The target is a STAS/SEC14 domain-containing protein from Hymenobacteraceae.

Target sequence: MGYLTEENIKTGARAYTQALAEAGYKCVLNDTRLIIGSWDHSIDWVVNEWAPSAAKAGLKRFAMLANPESLGESSASTFLSEVKAFEARSFDNLDTARKWLAEAYTR

Starting nanobody, numbered sequentially along the chain: QVQLVESGGGSVQAGGSLRLSCAASGNGFSLVFVGWFRQAPGKEREGVAALFVGDGSTYYADSVKGRFTVSLDNAKNTVYLQMNSLKPEDTALYYCAAKVLYLDPSTGAVVNEAYWGQGTQVTVSA

All structures and effects on binding are computed estimates, and none has been tested experimentally.

Can changing the binder's tyrosine 115 to leucine, at a CDR3 position with no stable target contact, be regarded as beneficial? No, it is predicted to be inconsequential. Leu115 also stays clear of the target, which probably explains the tolerance. Binder Thr107 gains contact with target Ala102, but the starting design remains the running best.

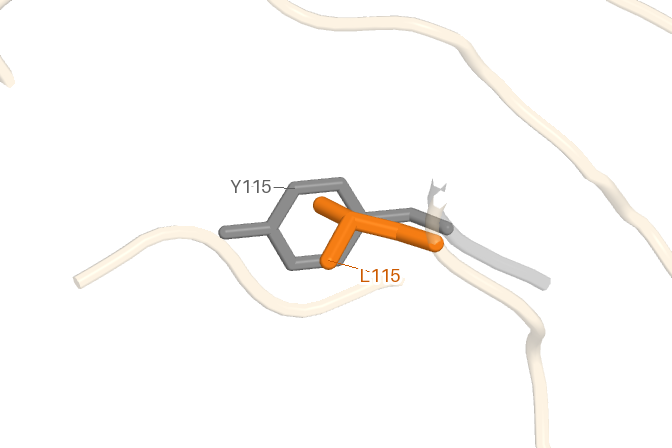
Tyrosine 115 to leucine, with the old side chain gray and the new one orange; target residues, blue in close-ups, are too distant to appear. Only one of the repeated predictions is pictured each time, with dashes for its possible hydrogen bonds; the text follows the consensus of the predictions, so the two can differ.

Binder Phe33 in CDR1 rests against target Gly2 and Leu34. Does phenylalanine 33 to tyrosine damage the interface? No, predicted binding holds, though the edit is not kept. Tyr33 gives up Leu34, touches target Met1 and hydrogen-bonds to its backbone, while binder Lys99 bonds to target Asn30. The polar gains may offset the lost hydrophobic contact.

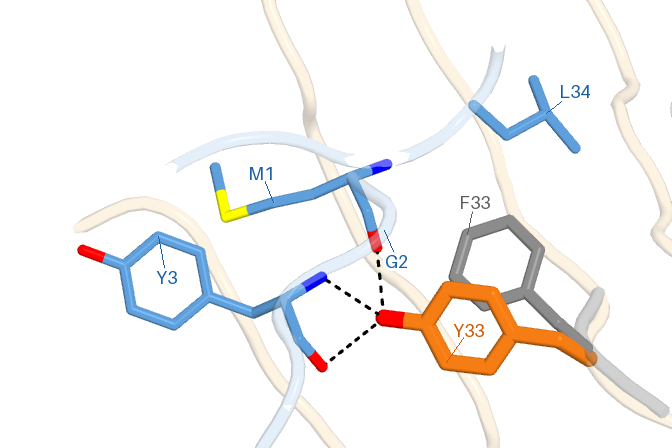
Phenylalanine 33 to tyrosine, with target Met1, Gly2, Tyr3 and Leu34.

In CDR2, binder Tyr59 lies against target Met1 and Tyr3. What does tyrosine 59 to methionine do to affinity? Nothing meaningful in the model, so Tyr59 stays. Methionine retains only Tyr3, and binder Phe52 loses target Gly2, Tyr3 and Leu4, suggesting that these N-terminal contacts contribute little here.

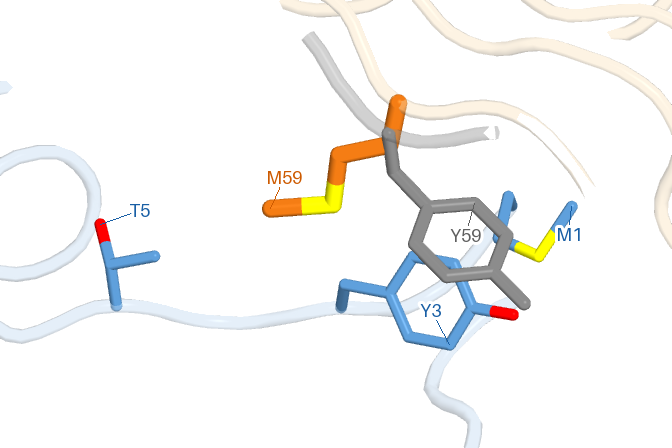
Tyrosine 59 to methionine, with target Met1, Tyr3 and Thr5.

The backbone of binder Gly108 in CDR3 hydrogen-bonds to those of target Lys26 and Cys27. Would the glycine 108 to arginine mutant bind less well than the running best? No, it is expected to bind about as well, and is set aside. Arg108 trades that pairing for contact with target Tyr25 and Tyr105, including a backbone hydrogen bond to the latter, while binder Phe52 loses target Leu4. The exchange appears roughly even.

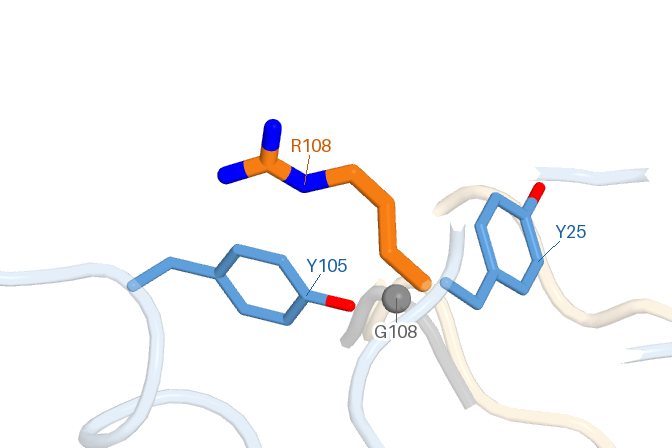
Glycine 108 to arginine, with target Tyr25 and Tyr105.

Binder Asp55 in CDR2 touches target Glu7. Is binding up, down or flat after aspartate 55 to tryptophan? Flat, by prediction, so Asp55 stays. Trp55 lies against target Glu7 and Asn8 and hydrogen-bonds to Thr11. Binder Phe33 gains target Tyr3 and binder Lys99 bonds to target Asn30, but binder Phe33 and Phe52 both lose target Gly2. A large ring may earn little on such a polar patch.

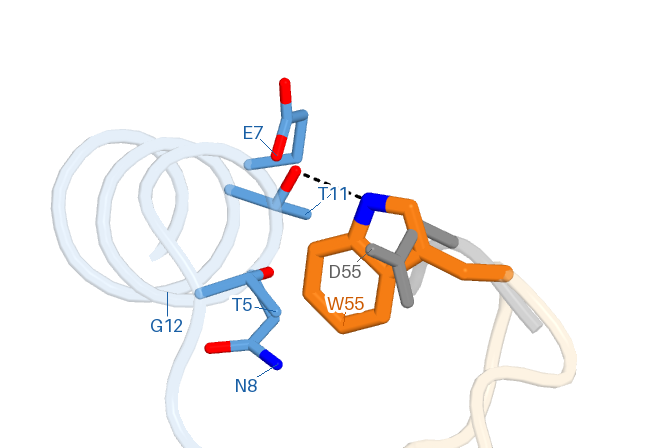
Aspartate 55 to tryptophan, with target Glu7, Asn8 and Thr11 among the residues drawn.

Binder Tyr102 in CDR3 hydrogen-bonds to target Arg98. Does tyrosine 102 to isoleucine reduce affinity? Yes, predicted affinity falls sharply, and the edit is rejected. Ile102 makes no lasting target contact, and the salt bridge from binder Asp104 to Arg98 also disappears. The tyrosine may help align the loop with this arginine in a way that a shorter, branched side chain cannot.

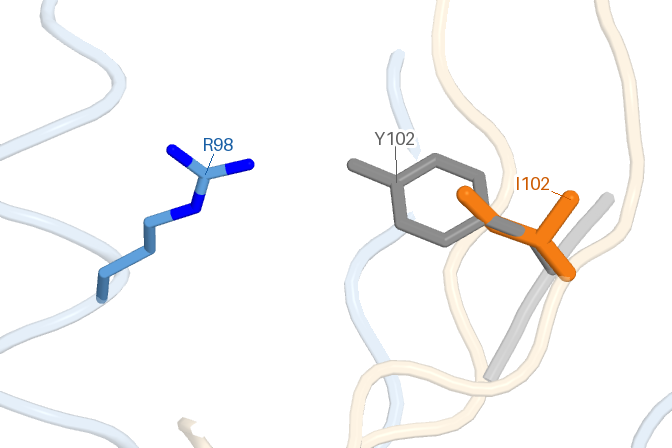
Tyrosine 102 to isoleucine, with target Arg98.

Binder Val110 in CDR3 nestles against Ala19 and Leu20 of a target helix, and its backbone pairs with target Cys27 and Leu29. Can valine 110 to proline be considered beneficial? No, it is predicted to be severely detrimental and is discarded. The mutant cannot be placed reliably on the target. Proline lacks an amide hydrogen and restricts the backbone, so it probably breaks the strand pairing.

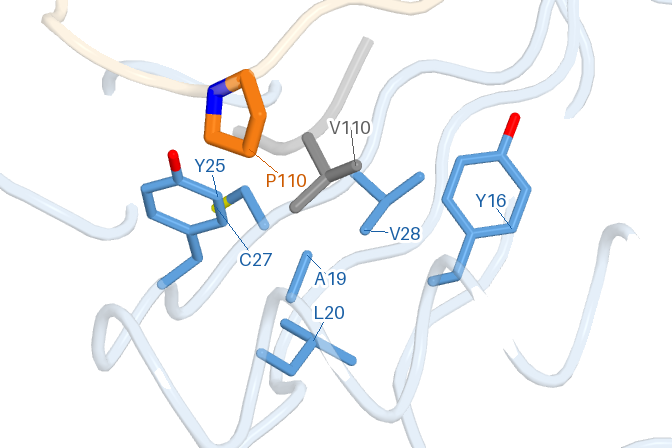
Valine 110 to proline, with target residues including Ala19, Leu20 and Cys27.

Binder Asn112 in CDR3 touches and hydrogen-bonds to target Tyr16, while its backbone pairs with target Leu29 and Asp31. Does asparagine 112 to histidine damage the interface? Yes, modelled binding suffers, so Asn112 stays. His112 preserves those contacts and adds a hydrogen bond to target Asn30. However, binder Tyr102 loses its bond to target Arg98, and binder Phe33 and Phe52 lose target Gly2. Accommodating the larger ring may shift the binder unfavorably.

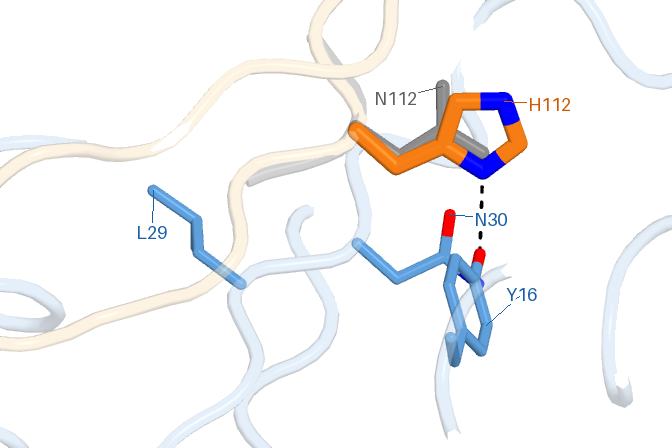
Asparagine 112 to histidine, with target Tyr16, Leu29 and Asn30.

What does valine 110 to tryptophan do to affinity, given that this binder valine meets target Ala19 and Leu20 and pairs with the neighboring strand? It greatly lowers predicted affinity, and valine is retained. No trustworthy bound arrangement emerges, so new contacts are unknown. The indole is probably too bulky for the space between helix and strand.

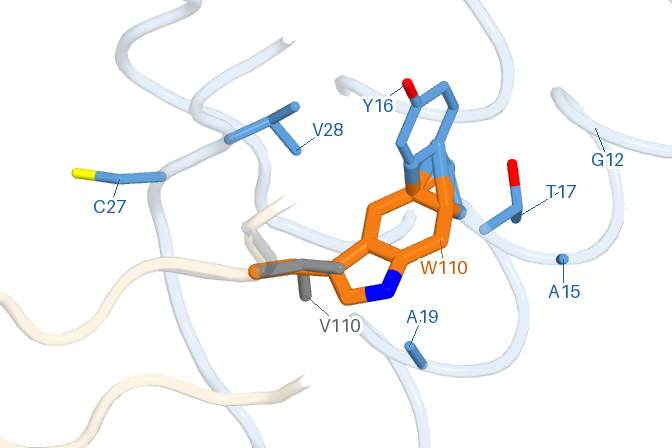
Valine 110 to tryptophan, with target residues including Ala15, Tyr16, Ala19 and Cys27.

Would the glycine 108 to leucine mutant, altered where the binder's backbone meets target Lys26 and Cys27, bind less well than the running best? No, about as well in the model, and it is not adopted. Like arginine, leucine exchanges that pairing for contact with target Tyr25 and Tyr105 and a backbone hydrogen bond to Tyr105, so the compensation seems not to require charge. Binder Glu113 also approaches the like-charged target Asp31.

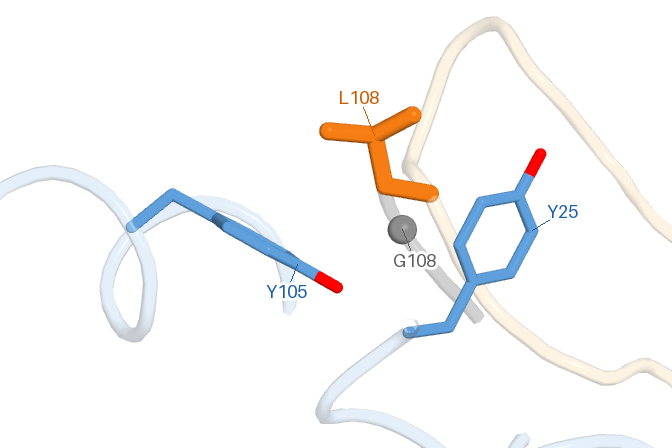
Glycine 108 to leucine, with target Tyr25 and Tyr105.

Binder Val32 in CDR1 has no persistent contact with the target. Is binding up, down or flat after valine 32 to threonine? Up, by prediction, and this mutant becomes the running best. Thr32 makes no stable contact either. Binder Thr107 now touches target Ala102 and binder Ala114 settles against target Asp31, while binder Phe33 and Phe52 lose target Gly2 and binder Glu113 loses its salt bridge to target Arg98. These shifts do not clearly explain the gain, which may come through loop shape.

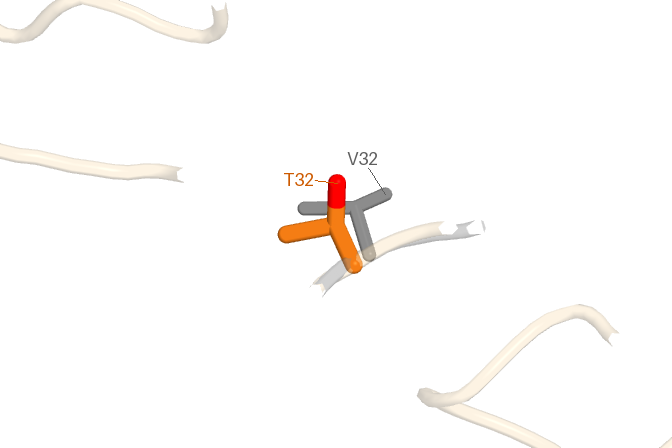
Valine 32 to threonine, with no target residue near enough to draw.

With Thr32 in place, binder Gly108 still pairs with target Lys26 and Cys27. Does glycine 108 to arginine reduce affinity in this setting? No, computed affinity seems steady, and glycine stays. Arg108 again swaps the pairing for target Tyr25 and Tyr105, with a backbone hydrogen bond to the latter, while binder Thr107 loses target Ala102. Gains and losses apparently cancel.

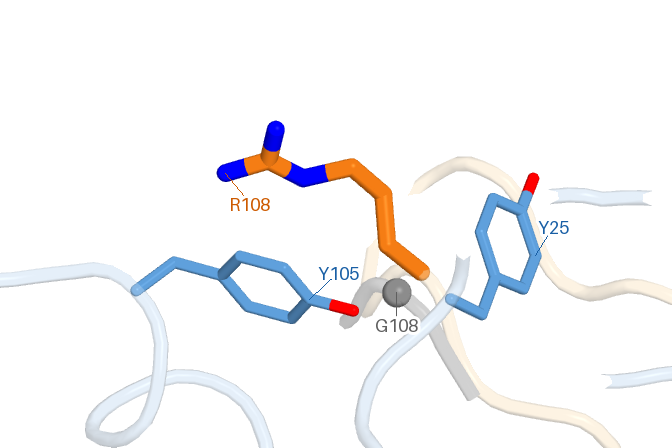
Glycine 108 to arginine, shown beside target Tyr25 and Tyr105.

Binder Lys99 in CDR3 hydrogen-bonds to the backbone of target Asp31 and leans on Leu34. Can lysine 99 to threonine be regarded as beneficial? Yes, it is predicted to help, and it joins Thr32 in the running best. Thr99 keeps Leu34 but forfeits the hydrogen bond, and binder Ala114 sits less closely against Asp31. Meanwhile, binder Phe33 and Phe52 reach target Ile35, and binder Ala50 meets target Tyr3. Removing the long, charged side chain may let these hydrophobic surfaces close together.

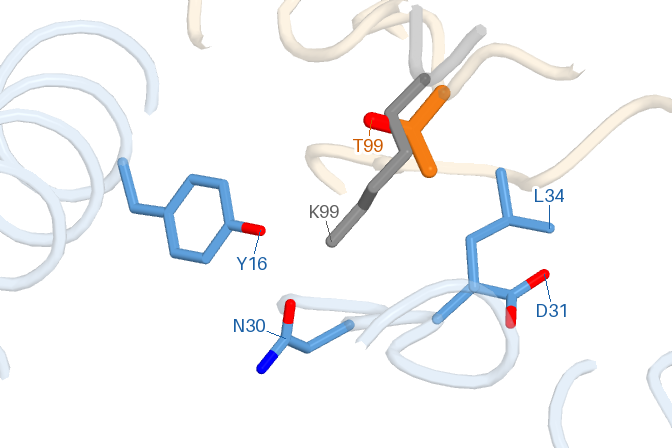
Lysine 99 to threonine, with target Tyr16, Asn30, Asp31 and Leu34.

In the running best, Ser57 of CDR2 hydrogen-bonds to target Asn8. Does serine 57 to aspartate harm the interface? Yes, binding is expected to suffer, so serine stays. Asp57 only grazes target Thr5 and Asn8, and binder Ala50 loses target Tyr3. The missing hydrogen bond is a likely cause, perhaps compounded by extra negative charge near binder Asp55 and target Glu7.

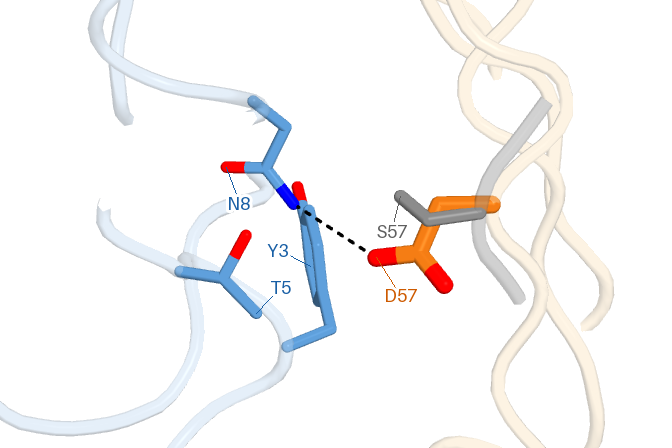
Serine 57 to aspartate, with target Tyr3, Thr5 and Asn8.

Binder Val111 in CDR3 sits against target Leu29. What does valine 111 to leucine do to affinity? Predicted affinity holds steady, and the running best is unchanged. Leu111 keeps the same contact, while binder Asp55 gains a hydrogen bond to the backbone of target Asn8. Either aliphatic side chain seems adequate here.

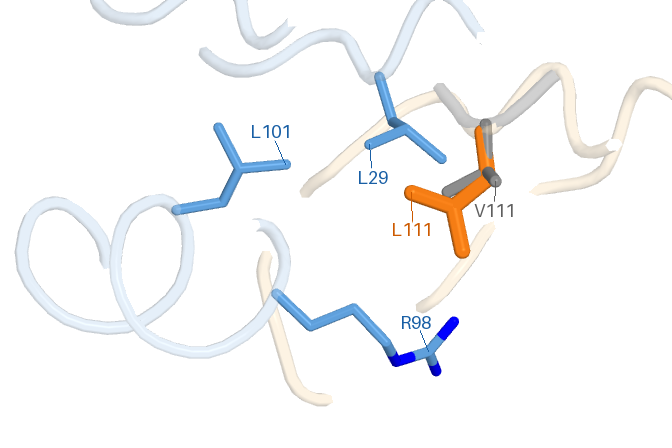
Valine 111 to leucine, with target Leu29, Arg98 and Leu101.

Binder Ser106 in CDR3 only brushes target Ala102 and Tyr105. Would the serine 106 to arginine mutant bind less well than the running best? No, it is modelled to bind about as well, and is not carried forward. Arg106 merely skims Tyr105, so this side chain probably faces mostly solvent.

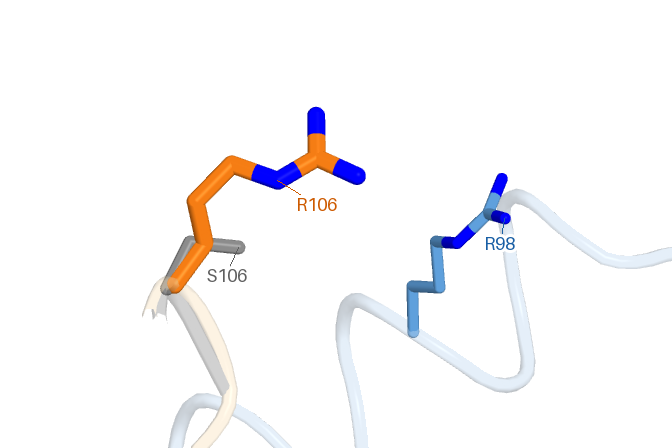
Serine 106 to arginine, with target Arg98.

The best design overall combines valine 32 to threonine with lysine 99 to threonine. It has a confidently modelled interface and is predicted to bind far better than the starting nanobody.

Final sequence: QVQLVESGGGSVQAGGSLRLSCAASGNGFSLTFVGWFRQAPGKEREGVAALFVGDGSTYYADSVKGRFTVSLDNAKNTVYLQMNSLKPEDTALYYCAATVLYLDPSTGAVVNEAYWGQGTQVTVSA

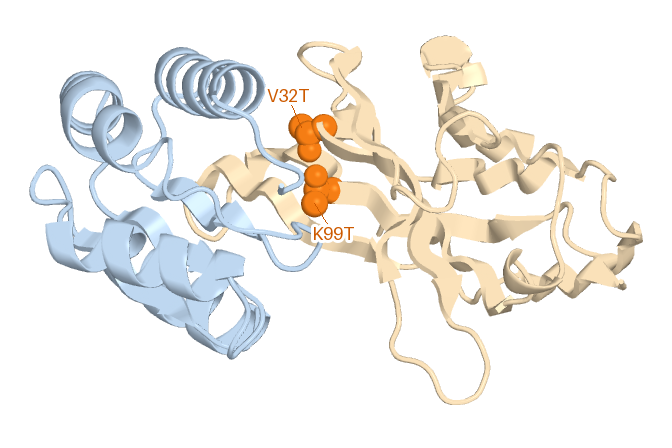
The whole final complex, with the target pale blue, the binder pale orange and the side chains changed from the start as orange spheres.

For this target, the predictions favor a CDR3 whose backbone pairs with the target strand from Cys27 to Asp31. Within that CDR3, they favor a compact hydrophobic valine at 110, an aliphatic residue at 111, and asparagine over histidine at 112, facing target Tyr16. Binder Asp104 supplies a salt bridge to target Arg98, and tyrosine is strongly preferred to isoleucine at binder position 102, although its own hydrogen bond is absent from the final model.

Around target Tyr3, Leu34 and Ile35, the models favor hydrophobic cover from binder Phe33, Phe52 and Trp116, with a short, uncharged threonine at 99. They also favor threonine at binder position 32, apparently indirectly, and serine at 57 to bond with target Asn8. The substitutions tried at binder positions 33, 55, 59, 106, 108, 111 and 115 make little predicted difference. The ones to avoid are aspartate at 57, histidine at 112 and, above all, isoleucine at 102 and proline or tryptophan at 110.